# Shaping a minibinder against an archaeal NAC domain

The target is the NAC-A/B domain of the nascent polypeptide-associated complex protein from Methanosarcina mazei. Its site consists mostly of β-strands, with a helical segment nearby. An 82-residue minibinder pairs its second strand with one of the target's strands and lays a helix alongside.

Target sequence: GMNPAKMKQMMKQMGIDVKELKDVEEVVIKTADSNIVIENANVTIMTVQGSETYQIVGDVKEVPKSLEI

Starting binder: NTEDIFVNAPLKFKRILLFVFRLELKSGKEFIVVYYLSKEGKLWKVRIHYLNADGVDPNSPEVKRKVYRRLYLNIFLTALIQ

Structure prediction before any mutation:
Amino acid sequence: GMNPAKMKQMMKQMGIDVKELKDVEEVVIKTADSNIVIENANVTIMTVQGSETYQIVGDVKEVPKSLEI
Amino acid sequence: NTEDIFVNAPLKFKRILLFVFRLELKSGKEFIVVYYLSKEGKLWKVRIHYLNADGVDPNSPEVKRKVYRRLYLNIFLTALIQ
Repeated sequence: GMNPAKMKQMMKQMGIDVKELKDVEEVVIKTADSNIVIENANVTIMTVQGSETYQIVGDVKEVPKSLEI
Repeated sequence: NTEDIFVNAPLKFKRILLFVFRLELKSGKEFIVVYYLSKEGKLWKVRIHYLNADGVDPNSPEVKRKVYRRLYLNIFLTALIQ
């Protein structure tokens, strides 16, 4: 099989970039109805020809905004 | 606005997985899509949130096509690099 460094090089040749963010403590996504809070988050940015996607894995809880008032 | 779908995906994660990305329509309107993926049995339940999407019809053919193509691309890439 292909080692991780060689895989990343092949993906870059196809216009795909993968970057991990270090030391992320939490991610907060604010929606109209709730806040989505992700703790102990692993965040990876996947870029395909200039289009970015944030991949987030972690301990997720959803907090309704009515509880924040 | 939210939408629940179920997908068969070869993902190894034991925790909840989110994808966040920006889309642009032919009109020039931009908005943010959040996929919230949780494993239910053998399938992954995908809940879709639309942010900053005032005036965007989630049922229009353009939106559905772009949102779902992006979902499957992101699942594919995640499975490849995991």

All structures and outcomes here are computational predictions, and none has been measured. Each variant is built on, and compared with, the best design so far, called the template. Edits always refer to the binder.

## 1. L18V + F19N

What happens when L18V + F19N shrinks two side chains on the pairing strand? The predicted effect is positive, and this variant becomes the template.

Valine keeps leucine's backbone hydrogen bond to target I56 and its packing against target I38, and now packs against I56 too. Asparagine gives up phenylalanine's contact with target M46 but stays against target T53 and Q55, hydrogen-bonding to the latter. Valine's preference for strands may contribute, as may the new bond.

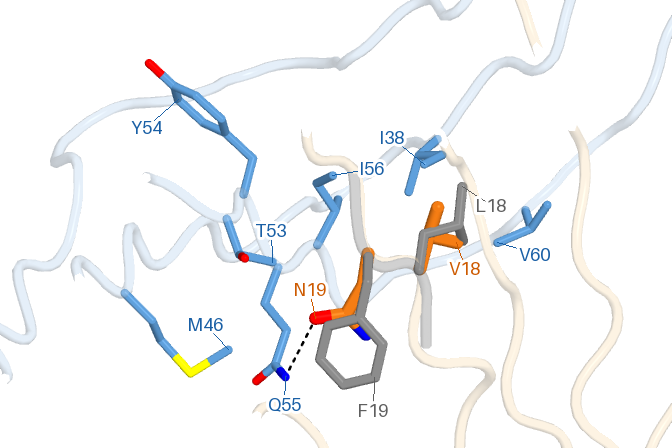
L18V + F19N near target I38, T53, Q55 and I56, with old side chains gray, new ones orange and target residues blue. In every panel, a dashed line is a polar contact in that particular model; the discussion ignores those that don't recur across predictions.

## 2. F13S + F21T + S38R

How does F13S + F21T + S38R fare? It brings a predicted gain and is carried forward.

Binder F21 simply rests against target T53, whereas threonine also hydrogen-bonds to it and to the backbone of target E52. A small hydroxyl group plausibly suits this polar spot. Loop residue 13 loses its contact with target V57, and binder position 38 has no lasting contact either way.

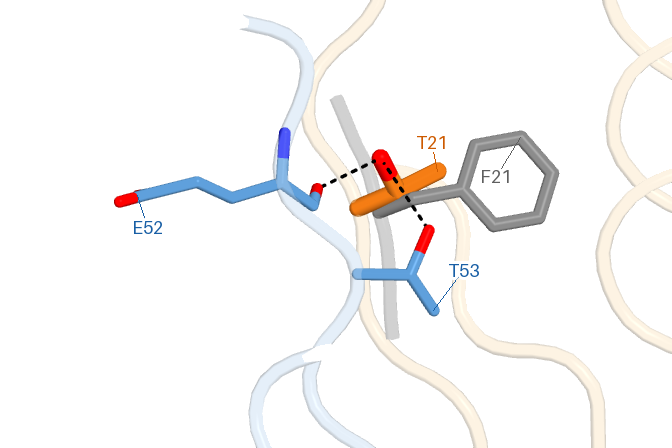
F21T beside target E52 and T53.

## 3. R15Y + V20L + T78S

What should we expect from R15Y + V20L + T78S? It is predicted to be harmful, so the template stays.

Binder R15 lies against target V57 and G58, bonds to the G58 backbone and forms a salt bridge with target D59. Tyrosine keeps none of this, a likely cost. Leucine adds packing against target I29 and Y54, and serine preserves threonine's hydrogen bond to target Q55.

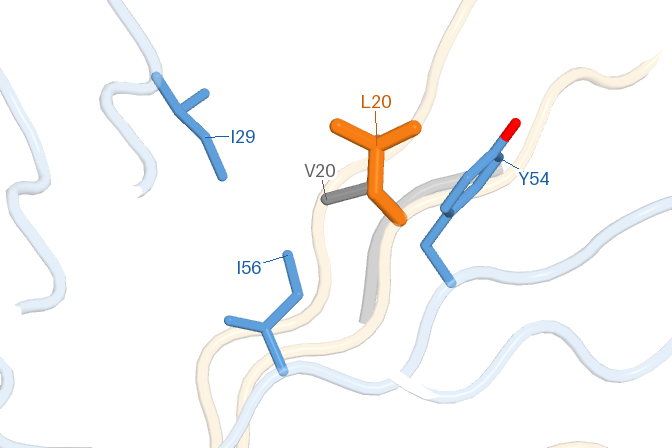
V20L near target I29, Y54 and I56.

## 4. I16P + V20I + H49R

Which way does I16P + V20I + H49R move the design? The predicted effect is negative, and the edits are dropped.

Proline loses the loop's packing against target V60, and neighboring binder R15 lets go of target G58. Isoleucine at 20 reaches target I29 and I56, while arginine replaces a glancing histidine and forms a salt bridge with target E62. Added contacts evidently need not improve a design.

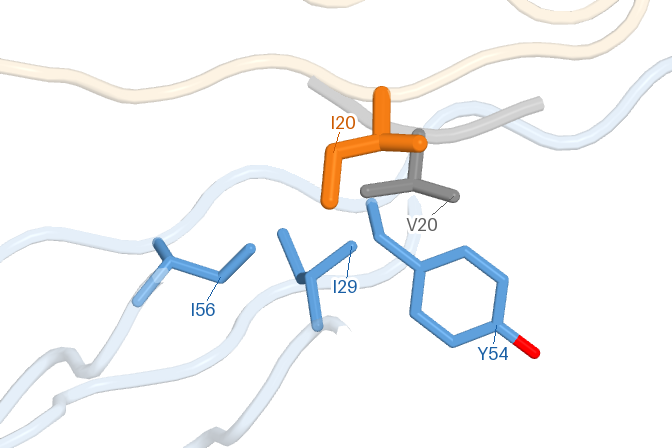
V20I among target I29, Y54 and I56.

## 5. P10K + N19F + N52R

What if P10K + N19F + N52R restores an aromatic ring and adds two positive charges? The change is predicted to be harmless but no help, and the template stands.

Phenylalanine regains target M46 while still covering target T53 and Q55. Neither loop position engages the target steadily, before or after. This hints that L18V matters more than F19N in the first variant.

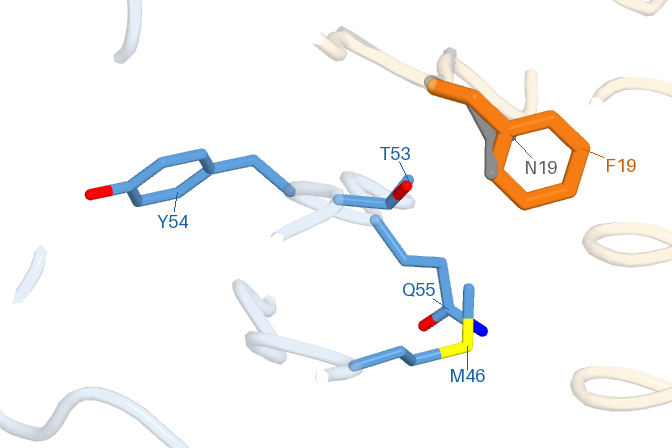
N19F beside target M46, T53 and Q55.

## 6. N1Q + V20I

What comes of enlarging two side chains with N1Q + V20I? The predicted effect is neutral, and neither edit is kept.

The binder's first residue stays free of steady contacts. Isoleucine retains valine's backbone bond to target Y54 and adds packing against target I29 and I56, but binder V34 loses I29. One contact may simply replace another.

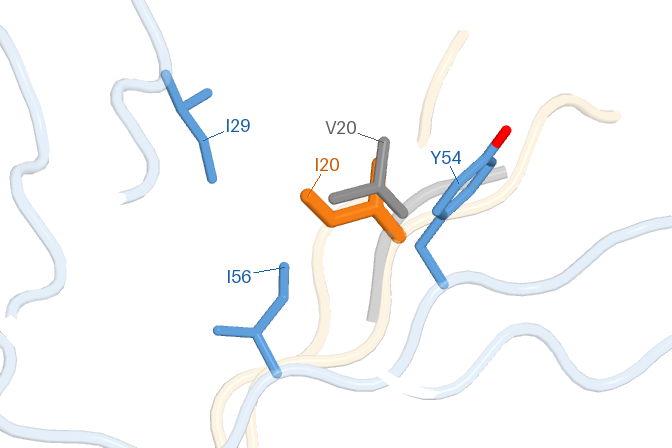
V20I with target I29, Y54 and I56.

## 7. L77I + I81L

What does swapping isomers in the helix, L77I + I81L, do? It gives a slight predicted gain and becomes the template.

Binder position 77 keeps target I16 and M46 but loses V48. Position 81 keeps target M11 and V18 but loses M46, which binder N74 now touches. Both side chains still meet a hydrophobic patch, so a subtle improvement in fit is plausible.

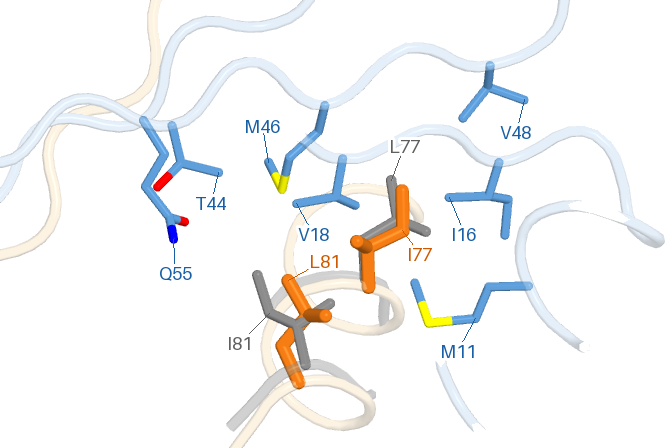
L77I + I81L near target M11, I16, V18 and M46.

## 8. R15Y + N19V + V20L

Where does R15Y + N19V + V20L lead? To a large predicted loss, leaving the template in place.

Tyrosine lies against target V57 and G58 but lacks arginine's hydrogen bond and its salt bridge to target D59. Valine only grazes the strand where asparagine packs against target T53 and Q55. Leucine again adds target I29 and Y54. Variant 3 shares two edits and suffers less, which casts suspicion on N19V, although the backgrounds differ.

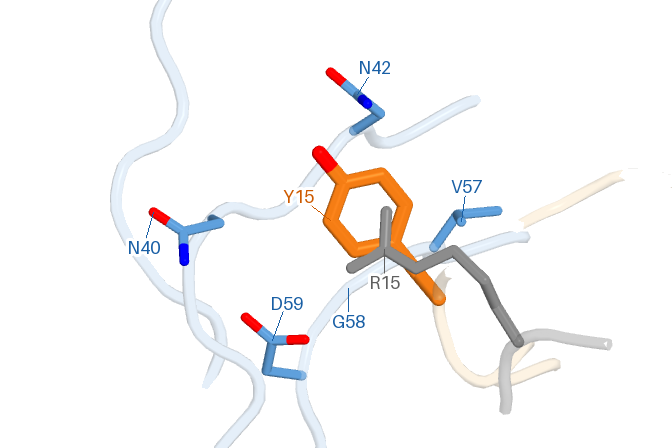
R15Y beside target V57, G58 and D59.

## 9. L17I + H49R + D54K

How about L17I + H49R + D54K? The prediction is essentially unchanged, as is the template.

Isoleucine settles against target Q55 and V57, which leucine only brushes. Arginine trades histidine's packing against target T31 for a salt bridge with target E62, and binder position 54 remains unengaged. Binder N19 meanwhile loses target Q55, so the changes may cancel.

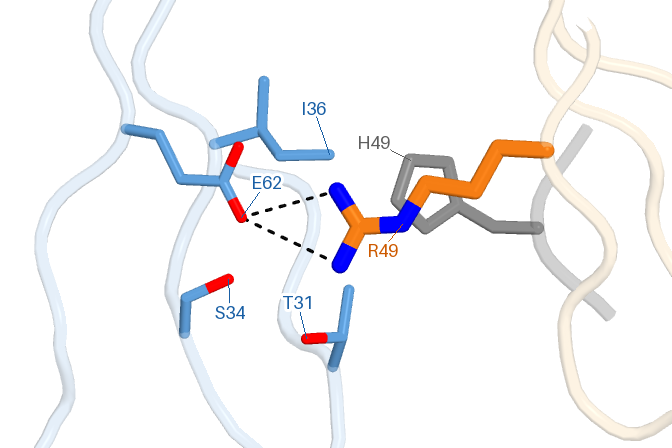
H49R near target T31, I36 and E62.

## 10. Y36I + N74L

What follows when Y36I + N74L removes two polar groups? The pair is predicted to be harmful and is set aside.

Binder position 36 keeps target I36 but loses V60. Leucine at 74 still touches target T53 but gives up asparagine's hydrogen bond to it, along with contact with target M46. Covering a hydroxyl without offering it a partner may be costly.

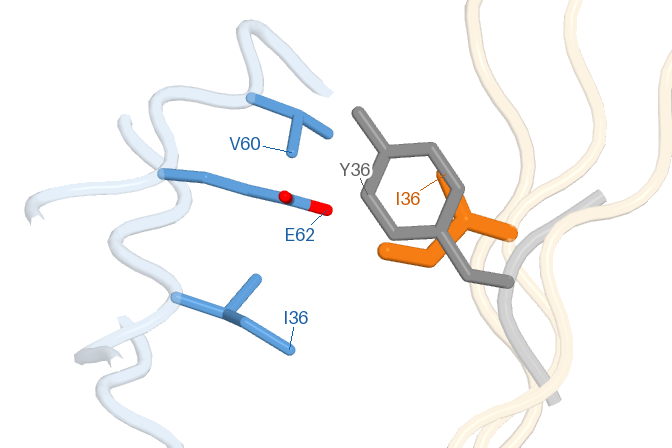
Y36I near target I36, V60 and E62.

## 11. N19F + Y36I

And with a different pairing, N19F + Y36I? This is predicted to be harmless, with no gain to carry forward.

Phenylalanine adds target M46 to the contacts at position 19, and isoleucine exchanges target V60 for E62. Since Y36I is tolerated here, N74L looks the likelier cause of the previous loss, unless N19F is compensating.

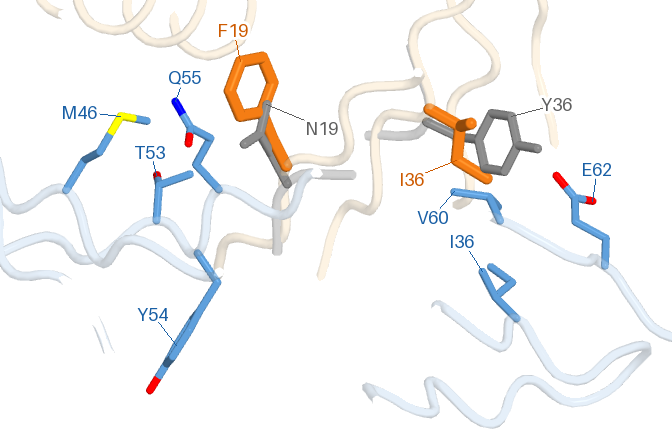
N19F + Y36I with target I36, M46, T53, Q55 and E62.

## 12. I16P + Y72R

How does the design respond to I16P + Y72R? Neither gain nor loss is predicted, and the template holds.

Proline again loses target V60, but binder V18 picks it up, perhaps making good the difference. Binder position 72 has no stable target contact as tyrosine or arginine.

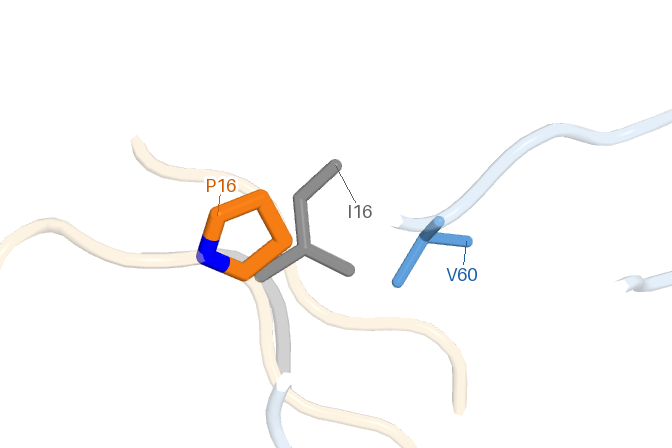
I16P near target V60.

## 13. I16A + Y36I + N74L

What is the effect of I16A + Y36I + N74L? It is predicted to be negative, so the edits are discarded.

Alanine still touches target V60 and adds a backbone bond to target G58. Isoleucine keeps tyrosine's partners, target I36 and V60, and adds E62. With those contacts preserved, leucine's missing hydrogen bond to target T53 is again the likely liability.

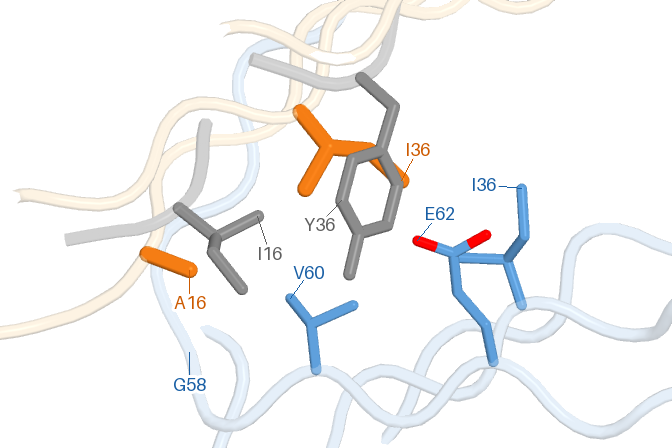
I16A + Y36I near target I36, G58, V60 and E62.

## 14. I16P + L17I

What do the adjacent edits I16P + L17I do? They are predicted to make little difference and are not adopted.

This time proline maintains the contact with target V60, while isoleucine turns a light touch on target Q55 and V57 into packing. As in variant 9, that extra packing comes without a predicted gain.

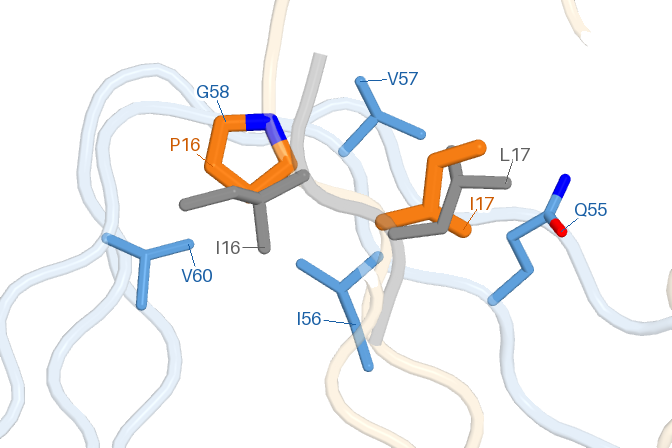
I16P + L17I beside target Q55, V57 and V60.

## 15. Y35F + N59L

What about the more hydrophobic pair Y35F + N59L? The result is a predicted loss, and the template remains.

Neither position holds a target contact before or after, so direct contacts do not explain it. Elsewhere, binder N74 loses its hydrogen bond to target T53, which may signal an indirect effect.

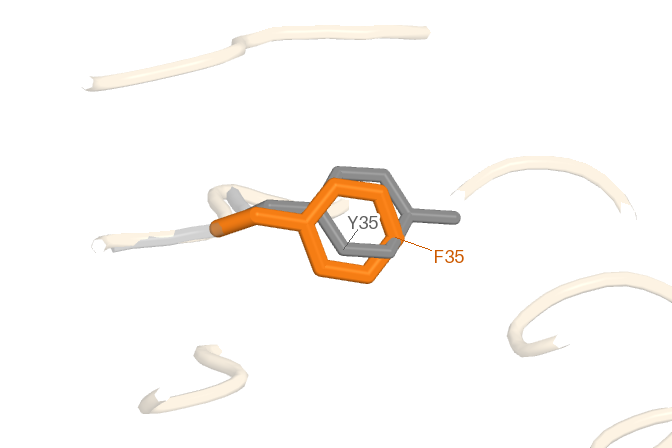
Y35F, with no target residue close enough to draw.

## 16. V20I + N74Y

What happens when V20I + N74Y adds bulk to strand and helix? The predicted effect is strongly negative, and neither edit is retained.

Isoleucine adds target I29 and I56, just as in the neutral variant 6, pointing to N74Y as the problem. Tyrosine keeps target M46 but abandons T53 and hydrogen-bonds to target Q55 instead. Binder N19 loses its packing against both T53 and Q55, suggesting that the ring crowds it out.

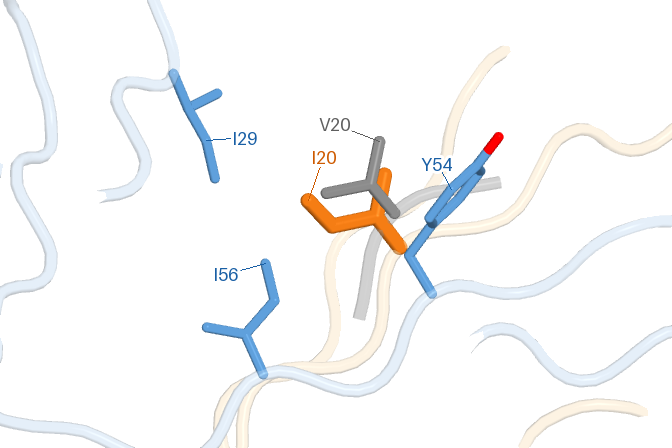
V20I next to target I29, Y54 and I56.

## 17. R22N + N74L

How does R22N + N74L compare? It is predicted to be harmful, and the template is kept.

Asparagine at 22 makes a backbone hydrogen bond with target S51, which arginine only skims. Leucine once more forfeits target M46 and the bond to target T53. Every variant containing N74L shows a predicted loss, though none tests it alone.

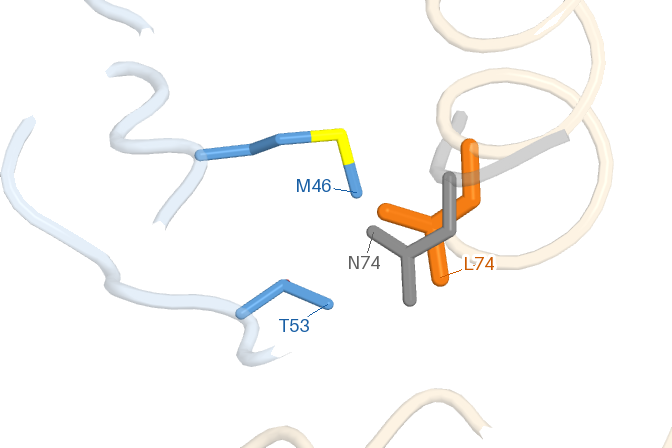
N74L beside target M46 and T53.

## 18. N19T + V34I

What do we get from N19T + V34I? A large predicted loss, so the template stands.

Threonine keeps target Q55 but loses T53, while position 34 touches target I29 with either side chain. Threonine branches at its β-carbon, like the valine in variant 8, so that shape may fit poorly at 19. A cost from V34I cannot be excluded.

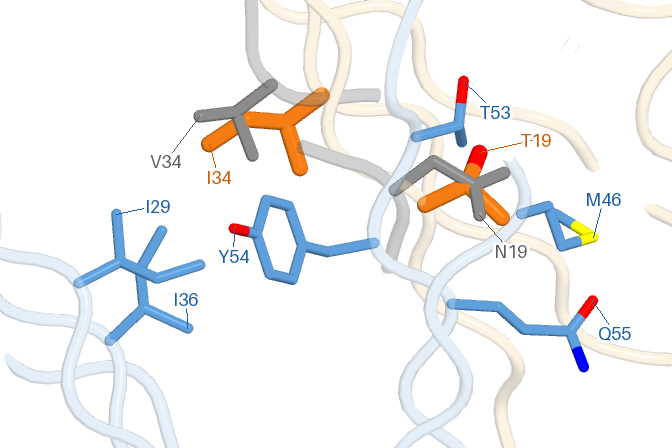
N19T + V34I near target I29, T53 and Q55.

## What the target wants

The best design is variant 7, carrying F13S + L18V + F19N + F21T + S38R + L77I + I81L. It shows a large predicted gain over the start, and its interface is modelled with confidence.

Final binder: NTEDIFVNAPLKSKRILVNVTRLELKSGKEFIVVYYLRKEGKLWKVRIHYLNADGVDPNSPEVKRKVYRRLYLNIFITALLQ

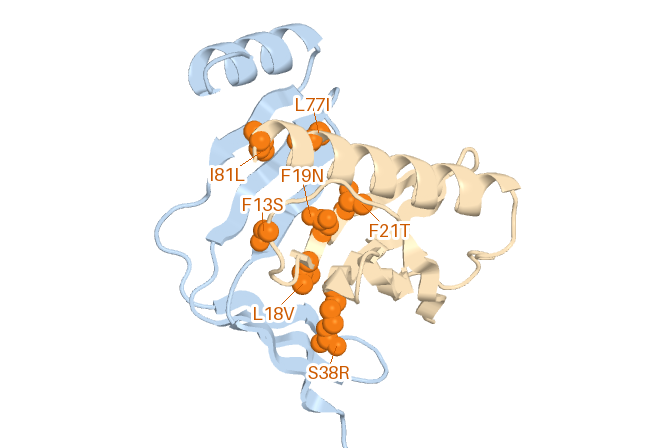
The final complex, with the target pale blue, the binder pale orange and side chains that differ from the start as orange spheres.

Because the edits come in groups, preferences at single positions are inferences. The predictions favor a binder strand paired through V18 and V20 with the backbone of target I56 and Y54. Polar side chains surround it: binder R15 pairs with target D59, while binder T21 and N74 hydrogen-bond to target T53. Binder position 19 should cover target T53 and Q55, as asparagine and phenylalanine both do. On the helix, aliphatic I77 and L81 suit the hydrophobic patch of target M11, I16, V18 and M46.

Binder positions 16, 17, 20, 36 and 49 tolerate some change, but edits that seem harmless in separate variants can be harmful together, as in I16P + V20I + H49R. The predictions disfavor R15Y + V20L, valine or threonine at 19, and leucine or tyrosine at 74. Above all, they favor preserving the close fit and hydrogen bonds around target T53.